Biochemist: The target is flagellar hook-length control protein FliK, from unclassified Geomicrobium.

Target sequence: MLNYAFSVPRAGTITSISAYFSVTAALSLIGSSVTVNAQLFSSSTPNNTFTAIPGASVNLPPLTGVISLGQTLNNIVSGLSIPVTPQTRLLLVLSATSSGISLANVVEGYASAGISIS

Starting minibinder sequence: DVYYLAARVIKTENGLVLVAMAPRSDGSVDAKLKLKFMKNPTDEDVEEAEEEMEEMMEEFEEELQ

Predicted structure:
């Protein structure tokens, strides 16, 4: 994963992060919720040590209750003003968390995420 | 775009998160996620999930072409 971080070719400013999730399989999530997250990490030296950029993340709306196959979620965080230097390495990491009572449930889906640098 | 599949199993108190990612050269990422709910996952549960992850990565790679 670290070997595929994006290398920024010129100075810029990170302004937004967007993410999308599409459900392909799920059991009912009554009493539970799932939050898909995209978090941006950077290595400014650069090297192979990455640190989460504070505030550079987006959470999708919680997935809960009765779930439809093909249900989709999206969100965007805008108005970011995070400076990057040339050769800074960026890594956008997708993950998920859950909360509530879980009774052997499964959620599967596809996610995508991107960033805007001006 | 040229990409490489990266995968990890994340252990949480409420289950396991299987993530296969395909980062792209513009900094965007596509991923396949599978969340398995279980209370207090063990190291054996993680090992089983890593085997499942191999199958998930093969499927994802075919879908990406």
């Amino acid at each position: 994963m670290l070997n595929y971080a994006f290398s920024v070719p010129r100075a810029g400013t990170i302004t937004s992060i967007s993410a999308y999730f599409s459900v392909t399989a799920a059991l009912s999530l009554i009493g539970s919720s799932v939050t898909v997250n995209a978090q941006l990490f950077s290595s400014s030296t650069p090297n192979n040590t990455f640190t989460a950029i504070p505030g550079a993340s987006v959470n999708l709306p919680p997935l809960t209750g009765v779930i439809s196959l093909g249900q989709t979620l999206n969100n965007i965080v805008s108005g970011l003003s995070i400076p990057v230097t040339p050769q800074t390495r960026l890594l956008l990491v997708l993950s998920a968390t859950s909360s509530g009572i879980s009774l052997a449930n499964v959620v599967e889906g596809y996610a995508s995420a991107g960033i805007s640098i001006s | 775009d040229v990409y490489y599949l990266a995968a990890r199993v994340i252990k949480t108190e409420n289950g396991l998160v299987l993530v296969a990612m395909a980062p792209r050269s513009d900094g965007s990422v596509d991923a396949k996620l599978k969340l398995k709910f279980m209370k207090n996952p063990t190291d054996e549960d993680v090992e089983e999930a890593e085997e499942e992850m191999e199958e998930m990565m093969e499927e994802f790679e075919e879908e990406l072409q």

Structural biologist: Every structure and every effect on binding discussed here comes from computation, not from an experiment.

Biochemist: In the first round, what's the binding outcome of the binder mutation L33R?

Structural biologist: A large predicted reduction. Binder L33 sits on the third strand and forms a backbone hydrogen bond with target G109. With arginine, the binder can't be placed reliably on the target. Arginine could make the same backbone bond, so the likely trouble is fitting a long, charged side chain where the strands meet.

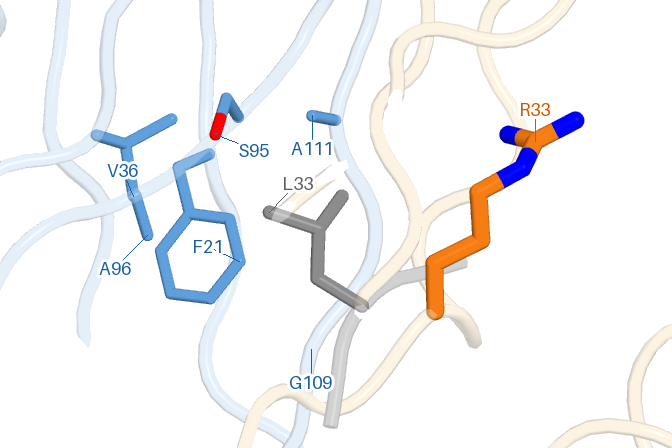
L33R overlaid on the parent's pose, with the old side chain gray, the new one orange, and target residues including F21, V36, S95 and G109 blue. Throughout, dashed lines are the polar contacts of just the one model drawn; some don't hold up in repeat predictions, and the text doesn't count them.

Biochemist: Is the K34A version a better binder than the parent sequence, our best design so far?

Structural biologist: No, it's predicted to be far poorer. Binder K34, on the same strand, lies against target V106 and forms a salt bridge with target E108. Alanine has neither the reach nor the charge for that, which may explain why no dependable complex emerges.

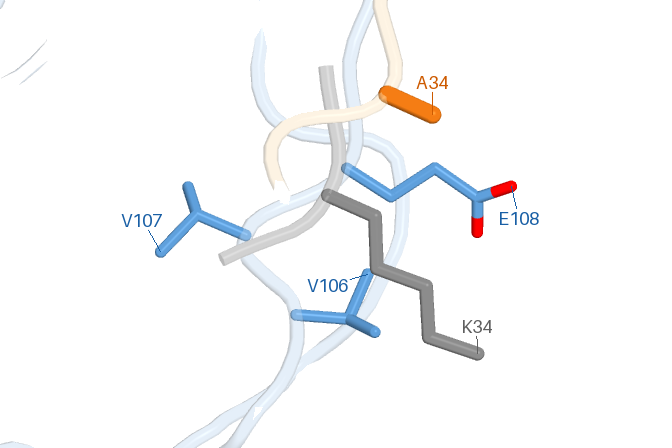
K34A with target V106, V107 and E108.

Biochemist: Does G27A make the binder–target association less stable?

Structural biologist: Yes, the modelled association becomes much less stable. Binder G27, early in the third strand, only grazes target F6 and L92, yet adding a methyl group leaves the binding mode uncertain. Space may be tight, or the backbone may need glycine's flexibility.

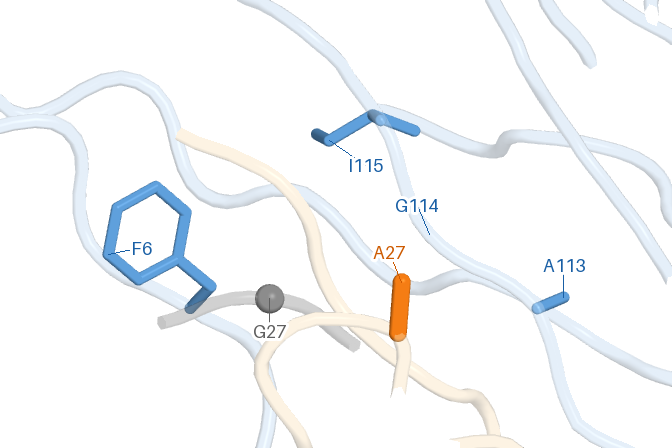
G27A overlaid on the parent's pose, with target F6, A113, G114 and I115.

Biochemist: Will L35W let the binder engage the target more strongly?

Structural biologist: No, less strongly, by the prediction. On the binder's third strand, L35 rests against target V34, A96 and V107. Tryptophan keeps the last two and the backbone bond to V107, but trades V34 for target F21, V36, L94 and S95. Meanwhile, binder N14 loses its hydrogen bond to the backbone of target S98, and binder F37 loses target L29. The bulky ring seems to gain its contacts at the expense of others.

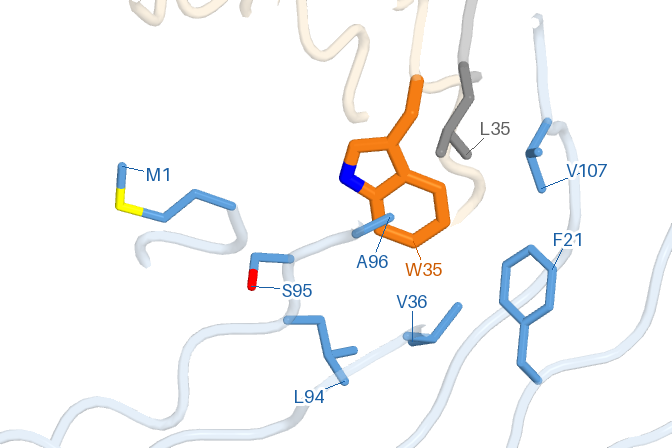
L35W with target residues including F21, V36, L94, S95, A96 and V107.

Biochemist: Describe the change in predicted affinity resulting from D30T.

Structural biologist: Predicted affinity falls sharply, with no trustworthy bound arrangement. Binder D30 belongs to the third strand but only brushes target A111 and S112, so its contacts don't explain a loss this large.

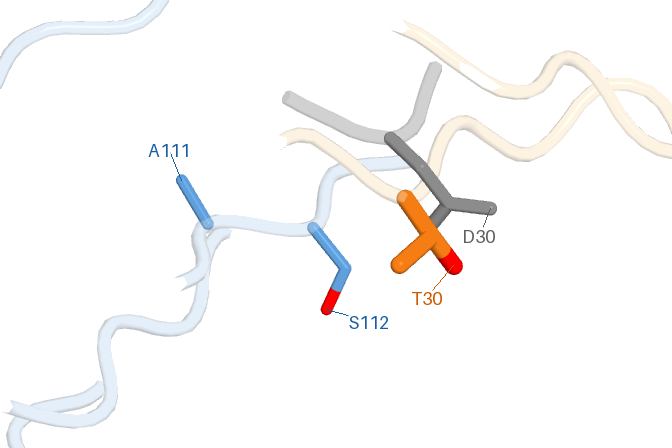
D30T with target A111 and S112.

Biochemist: What's the binding outcome of V29S?

Structural biologist: A large computed reduction. Binder V29, also on the third strand, nestles among target L92, L94 and A113 and shares a backbone hydrogen bond with A113. The serine variant has no convincing placement. A small polar side chain is probably a poor partner for that hydrophobic patch.

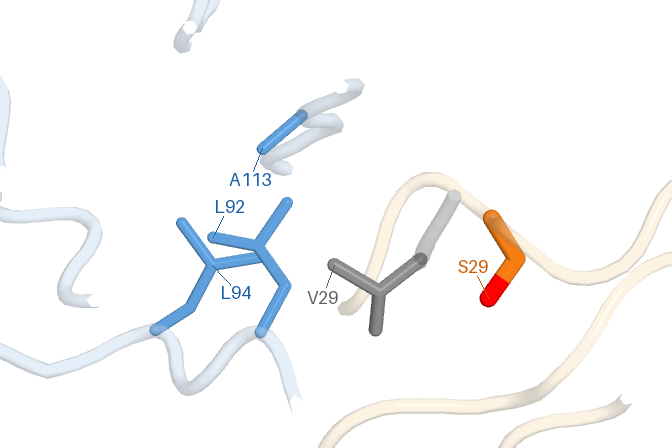
V29S overlaid on the parent's pose, with target L92, L94 and A113.

Biochemist: Is the A6L version a better binder than the parent sequence?

Structural biologist: No, it's expected to be much poorer. Binder A6, on the first strand, sits against target M1. Leucine is also hydrophobic but considerably larger, so it may crowd that spot, although there is no reliable model of the complex to confirm it.

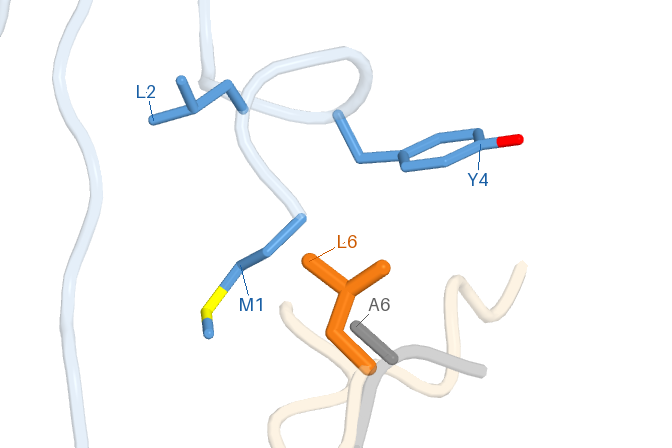
A6L overlaid on the parent's pose, with target M1, L2 and Y4.

Biochemist: Does M38F make the association less stable?

Structural biologist: Yes, far less stable in the prediction, and the binder's position becomes uncertain. Binder M38 lies in the loop after the third strand and makes only glancing contact with target S102. That offers no clear reason why phenylalanine fares so badly.

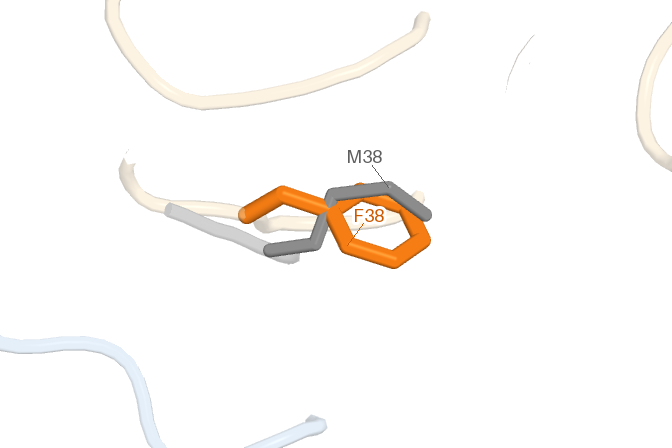
M38F overlaid on the parent's pose, with no target residue close enough to be drawn.

Biochemist: Will K34L let the binder engage the target more strongly?

Structural biologist: No, much less strongly, according to the model, which finds no credible complex. Leucine could in principle replace lysine's nonpolar contact with target V106, but not its salt bridge with target E108. Since alanine also loses, I infer that lysine's charge or length matters here.

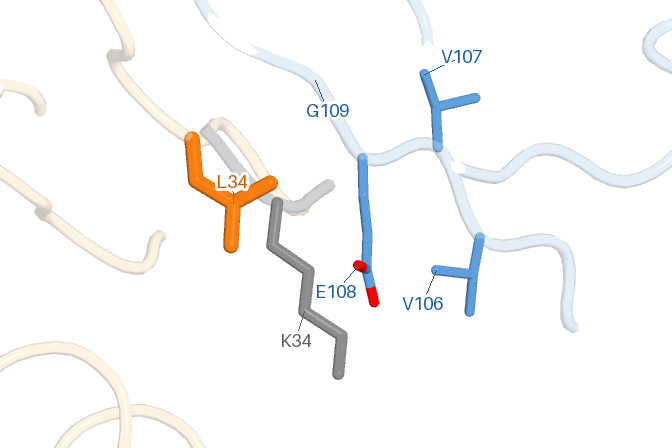
K34L overlaid on the parent's pose, with target V106, V107, E108 and G109.

Biochemist: How does predicted affinity change with R8S?

Structural biologist: Predicted affinity falls steeply. Binder R8, on the first strand, leans against target M1, and with serine the docking is unresolved. Arginine's long side chain provides packing surface as well as charge, and serine supplies little of the first and none of the second.

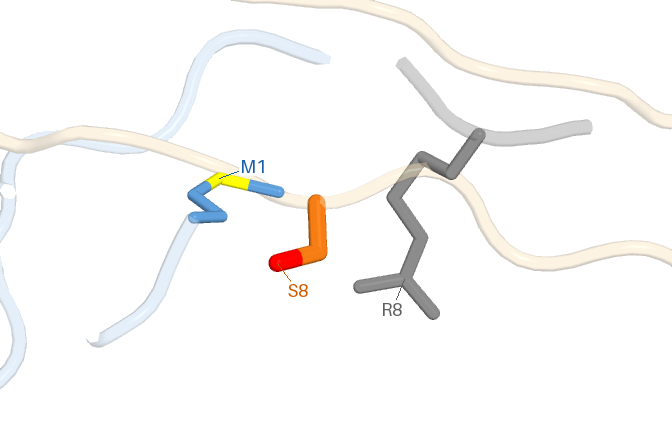
R8S overlaid on the parent's pose, with target M1.

Biochemist: What's the binding outcome of R8L?

Structural biologist: A large predicted reduction, again without a dependable structure. Leucine might seem a natural partner for target M1, but hydrophobicity apparently isn't enough. Both replacements shorten binder R8 and remove its charge, and these rounds can't separate those effects.

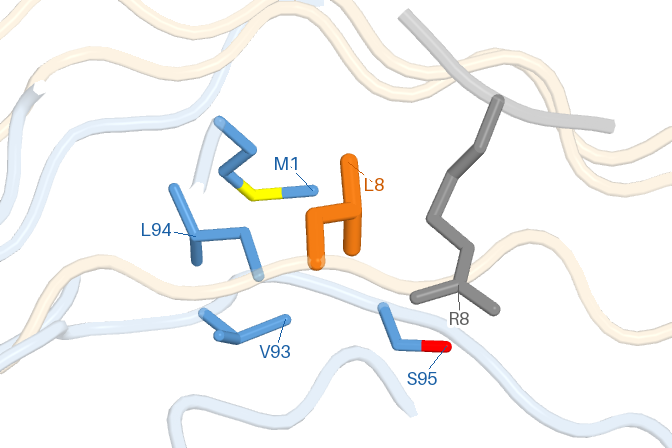
R8L overlaid on the parent's pose, with target M1, V93, L94 and S95.

Biochemist: Is the K32S version a better binder than the parent sequence?

Structural biologist: No, it's computed to be far poorer. Binder K32, on the third strand, lies along target Y110 and hydrogen-bonds to it, while F60 and E63 from the binder's helix meet the same tyrosine. Serine is probably too short to take part, and the variant can't be positioned with confidence.

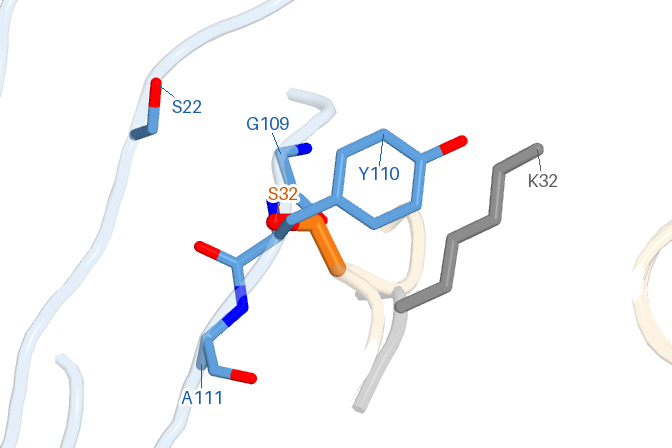
K32S overlaid on the parent's pose, with target S22, G109, Y110 and A111.

Biochemist: Does D26Y make the association less stable?

Structural biologist: Yes, predicted stability drops greatly, so the starting design is still the parent sequence. Binder D26, in the loop before the third strand, only skims target F6. Tyrosine might have paired with that ring, but no reliable complex appears. The faint original contact doesn't account for the loss.

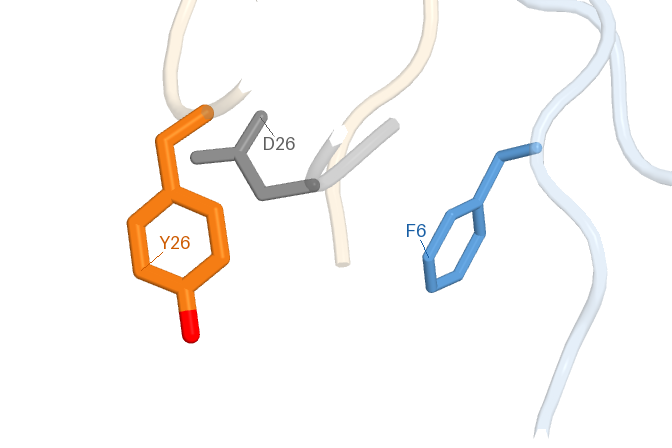
D26Y overlaid on the parent's pose, with target F6.

Biochemist: Will Y4E let the binder engage the target more strongly?

Structural biologist: Yes, more strongly in the prediction, and Y4E enters the parent sequence. Binder Y4, in a loop near the N-terminus, rests against the target's own Y4. Glutamate keeps that contact, so an aromatic ring isn't required for it. Elsewhere, binder F37 picks up target S32. A small shift in seating may help, but the local contacts don't explain the gain.

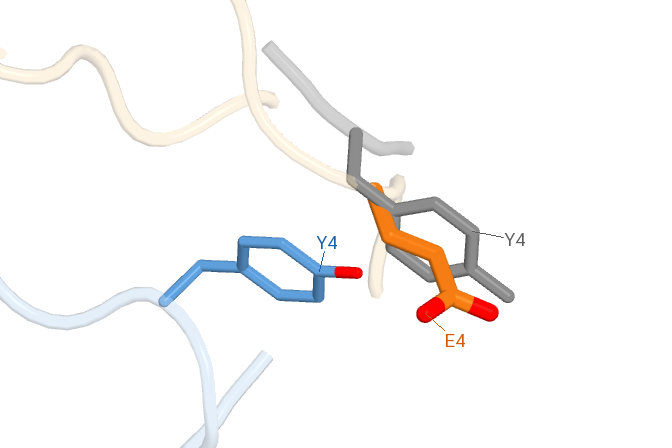
Binder Y4E with target Y4.

Biochemist: Describe the change in predicted affinity resulting from V29L.

Structural biologist: Predicted affinity falls far below that of the Y4E parent. Leucine still touches target L92 and L94 and keeps the backbone bond to target A113, but no longer packs against A113. Along the strand, binder A31, L33 and F37 lose target L94, V36 and S32, respectively. The larger side chain may disturb how the strand sits. Together with V29S, this suggests a site suited to valine's size and shape.

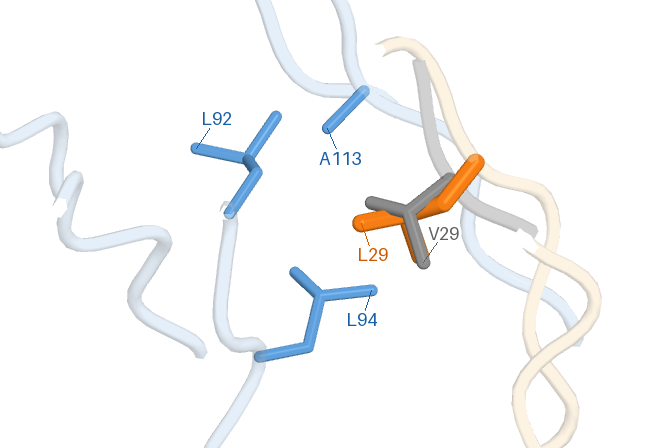
V29L with target L92, L94 and A113.

Biochemist: What's the binding outcome of F37K?

Structural biologist: A predicted reduction, so phenylalanine stays. At the far end of the third strand, binder F37 contacts target L29, S32, V34, S98 and N105. Lysine keeps the packing and backbone bond with N105, and adds hydrogen bonds to target S32 and the backbone of target S99. Binder L33 also trades target V36 for S95, and binder L35 trades packing against target V107 for S98. The new polar bonds apparently don't repay the loss of the ring's broad packing.

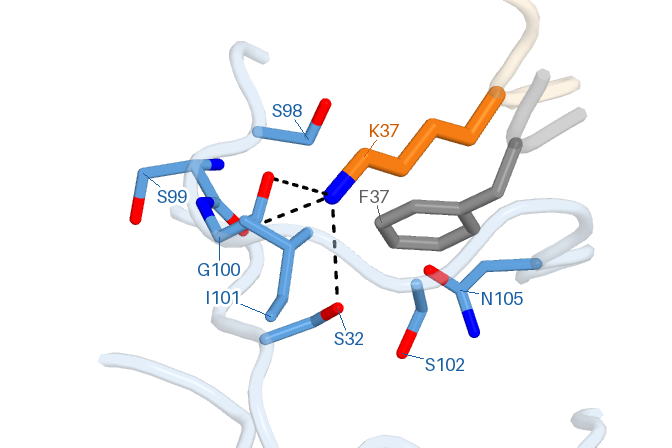
F37K with target residues including S32, S98, S99 and N105.

Biochemist: Is the L35Y version a better binder than the parent sequence?

Structural biologist: Yes, it's predicted to be the better binder, and L35Y is carried forward with Y4E. Tyrosine retains leucine's contacts with target V34 and A96 and the backbone bond to target V107. It gives up packing against V107, but reaches target T97 and S98 and hydrogen-bonds to S98. Binder L33 shifts from target V36 to S95. Unlike tryptophan, tyrosine preserves the V34 contact and binder N14's hydrogen bond, so a narrower ring with a polar tip seems to suit this partly polar site.

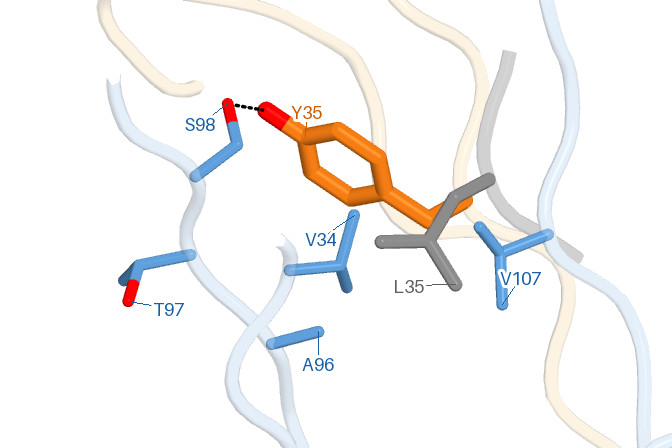
L35Y with target V34, A96, T97, S98 and V107.

Biochemist: Does Y3E make the association less stable?

Structural biologist: Yes, it's modelled as far less stable than with the Y4E/L35Y parent. Neither tyrosine nor glutamate at this binder loop position makes lasting contact with the target. Even so, binder V17 loses target A96, and binder Y35 loses target T97. The effect looks indirect, perhaps acting through the binder's own fold.

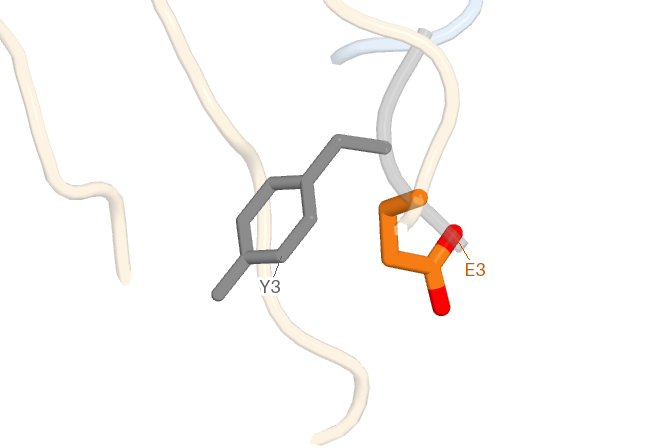
Y3E, with no target residue close enough to be drawn.

Biochemist: Which design comes out best overall?

Structural biologist: Y4E/L35Y. It's predicted to bind far better than the starting design, though confidence in its modelled interface is only moderate.

Final sequence: DVYELAARVIKTENGLVLVAMAPRSDGSVDAKLKYKFMKNPTDEDVEEAEEEMEEMMEEFEEELQ

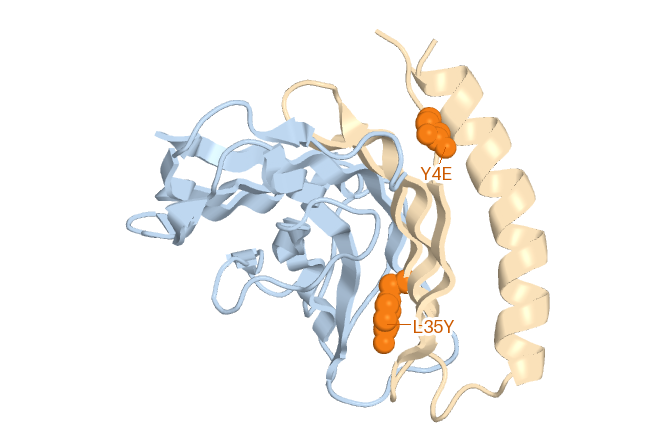
The whole final complex, with the target pale blue, the binder pale orange and the Y4E/L35Y side chains as orange spheres.

Biochemist: So what does this target want from a binder?

Structural biologist: The predictions favor a strand that pairs with the target's own, with binder positions 29, 31, 33, 35 and 37 making backbone hydrogen bonds to target A113, A111, G109, V107 and N105, respectively. On that binder strand, they favor compact valine at 29, hydrophobic leucine at 33, tyrosine at 35 to combine packing with a hydrogen bond to target S98, and phenylalanine at 37 for broad packing.

Between these, lysine is preferred at binder 32, where it joins binder F60 and E63 around target Y110, and at binder 34, beside target V106 and E108, although the final model doesn't retain that salt bridge. Away from this strand, binder A6 and M21 cover target M1, binder V17 and N14 meet target A96 and S98, and glutamate does better than tyrosine at binder 4.

The predictions argue against positive charge at binder 33 or 37, serine or leucine at 29, tryptophan at 35, extra bulk at 6 or 27, and shorter, uncharged side chains at 8, 32 or 34. They also favor keeping binder Y3, D26, D30 and M38: a residue with little or no target contact isn't necessarily free to change.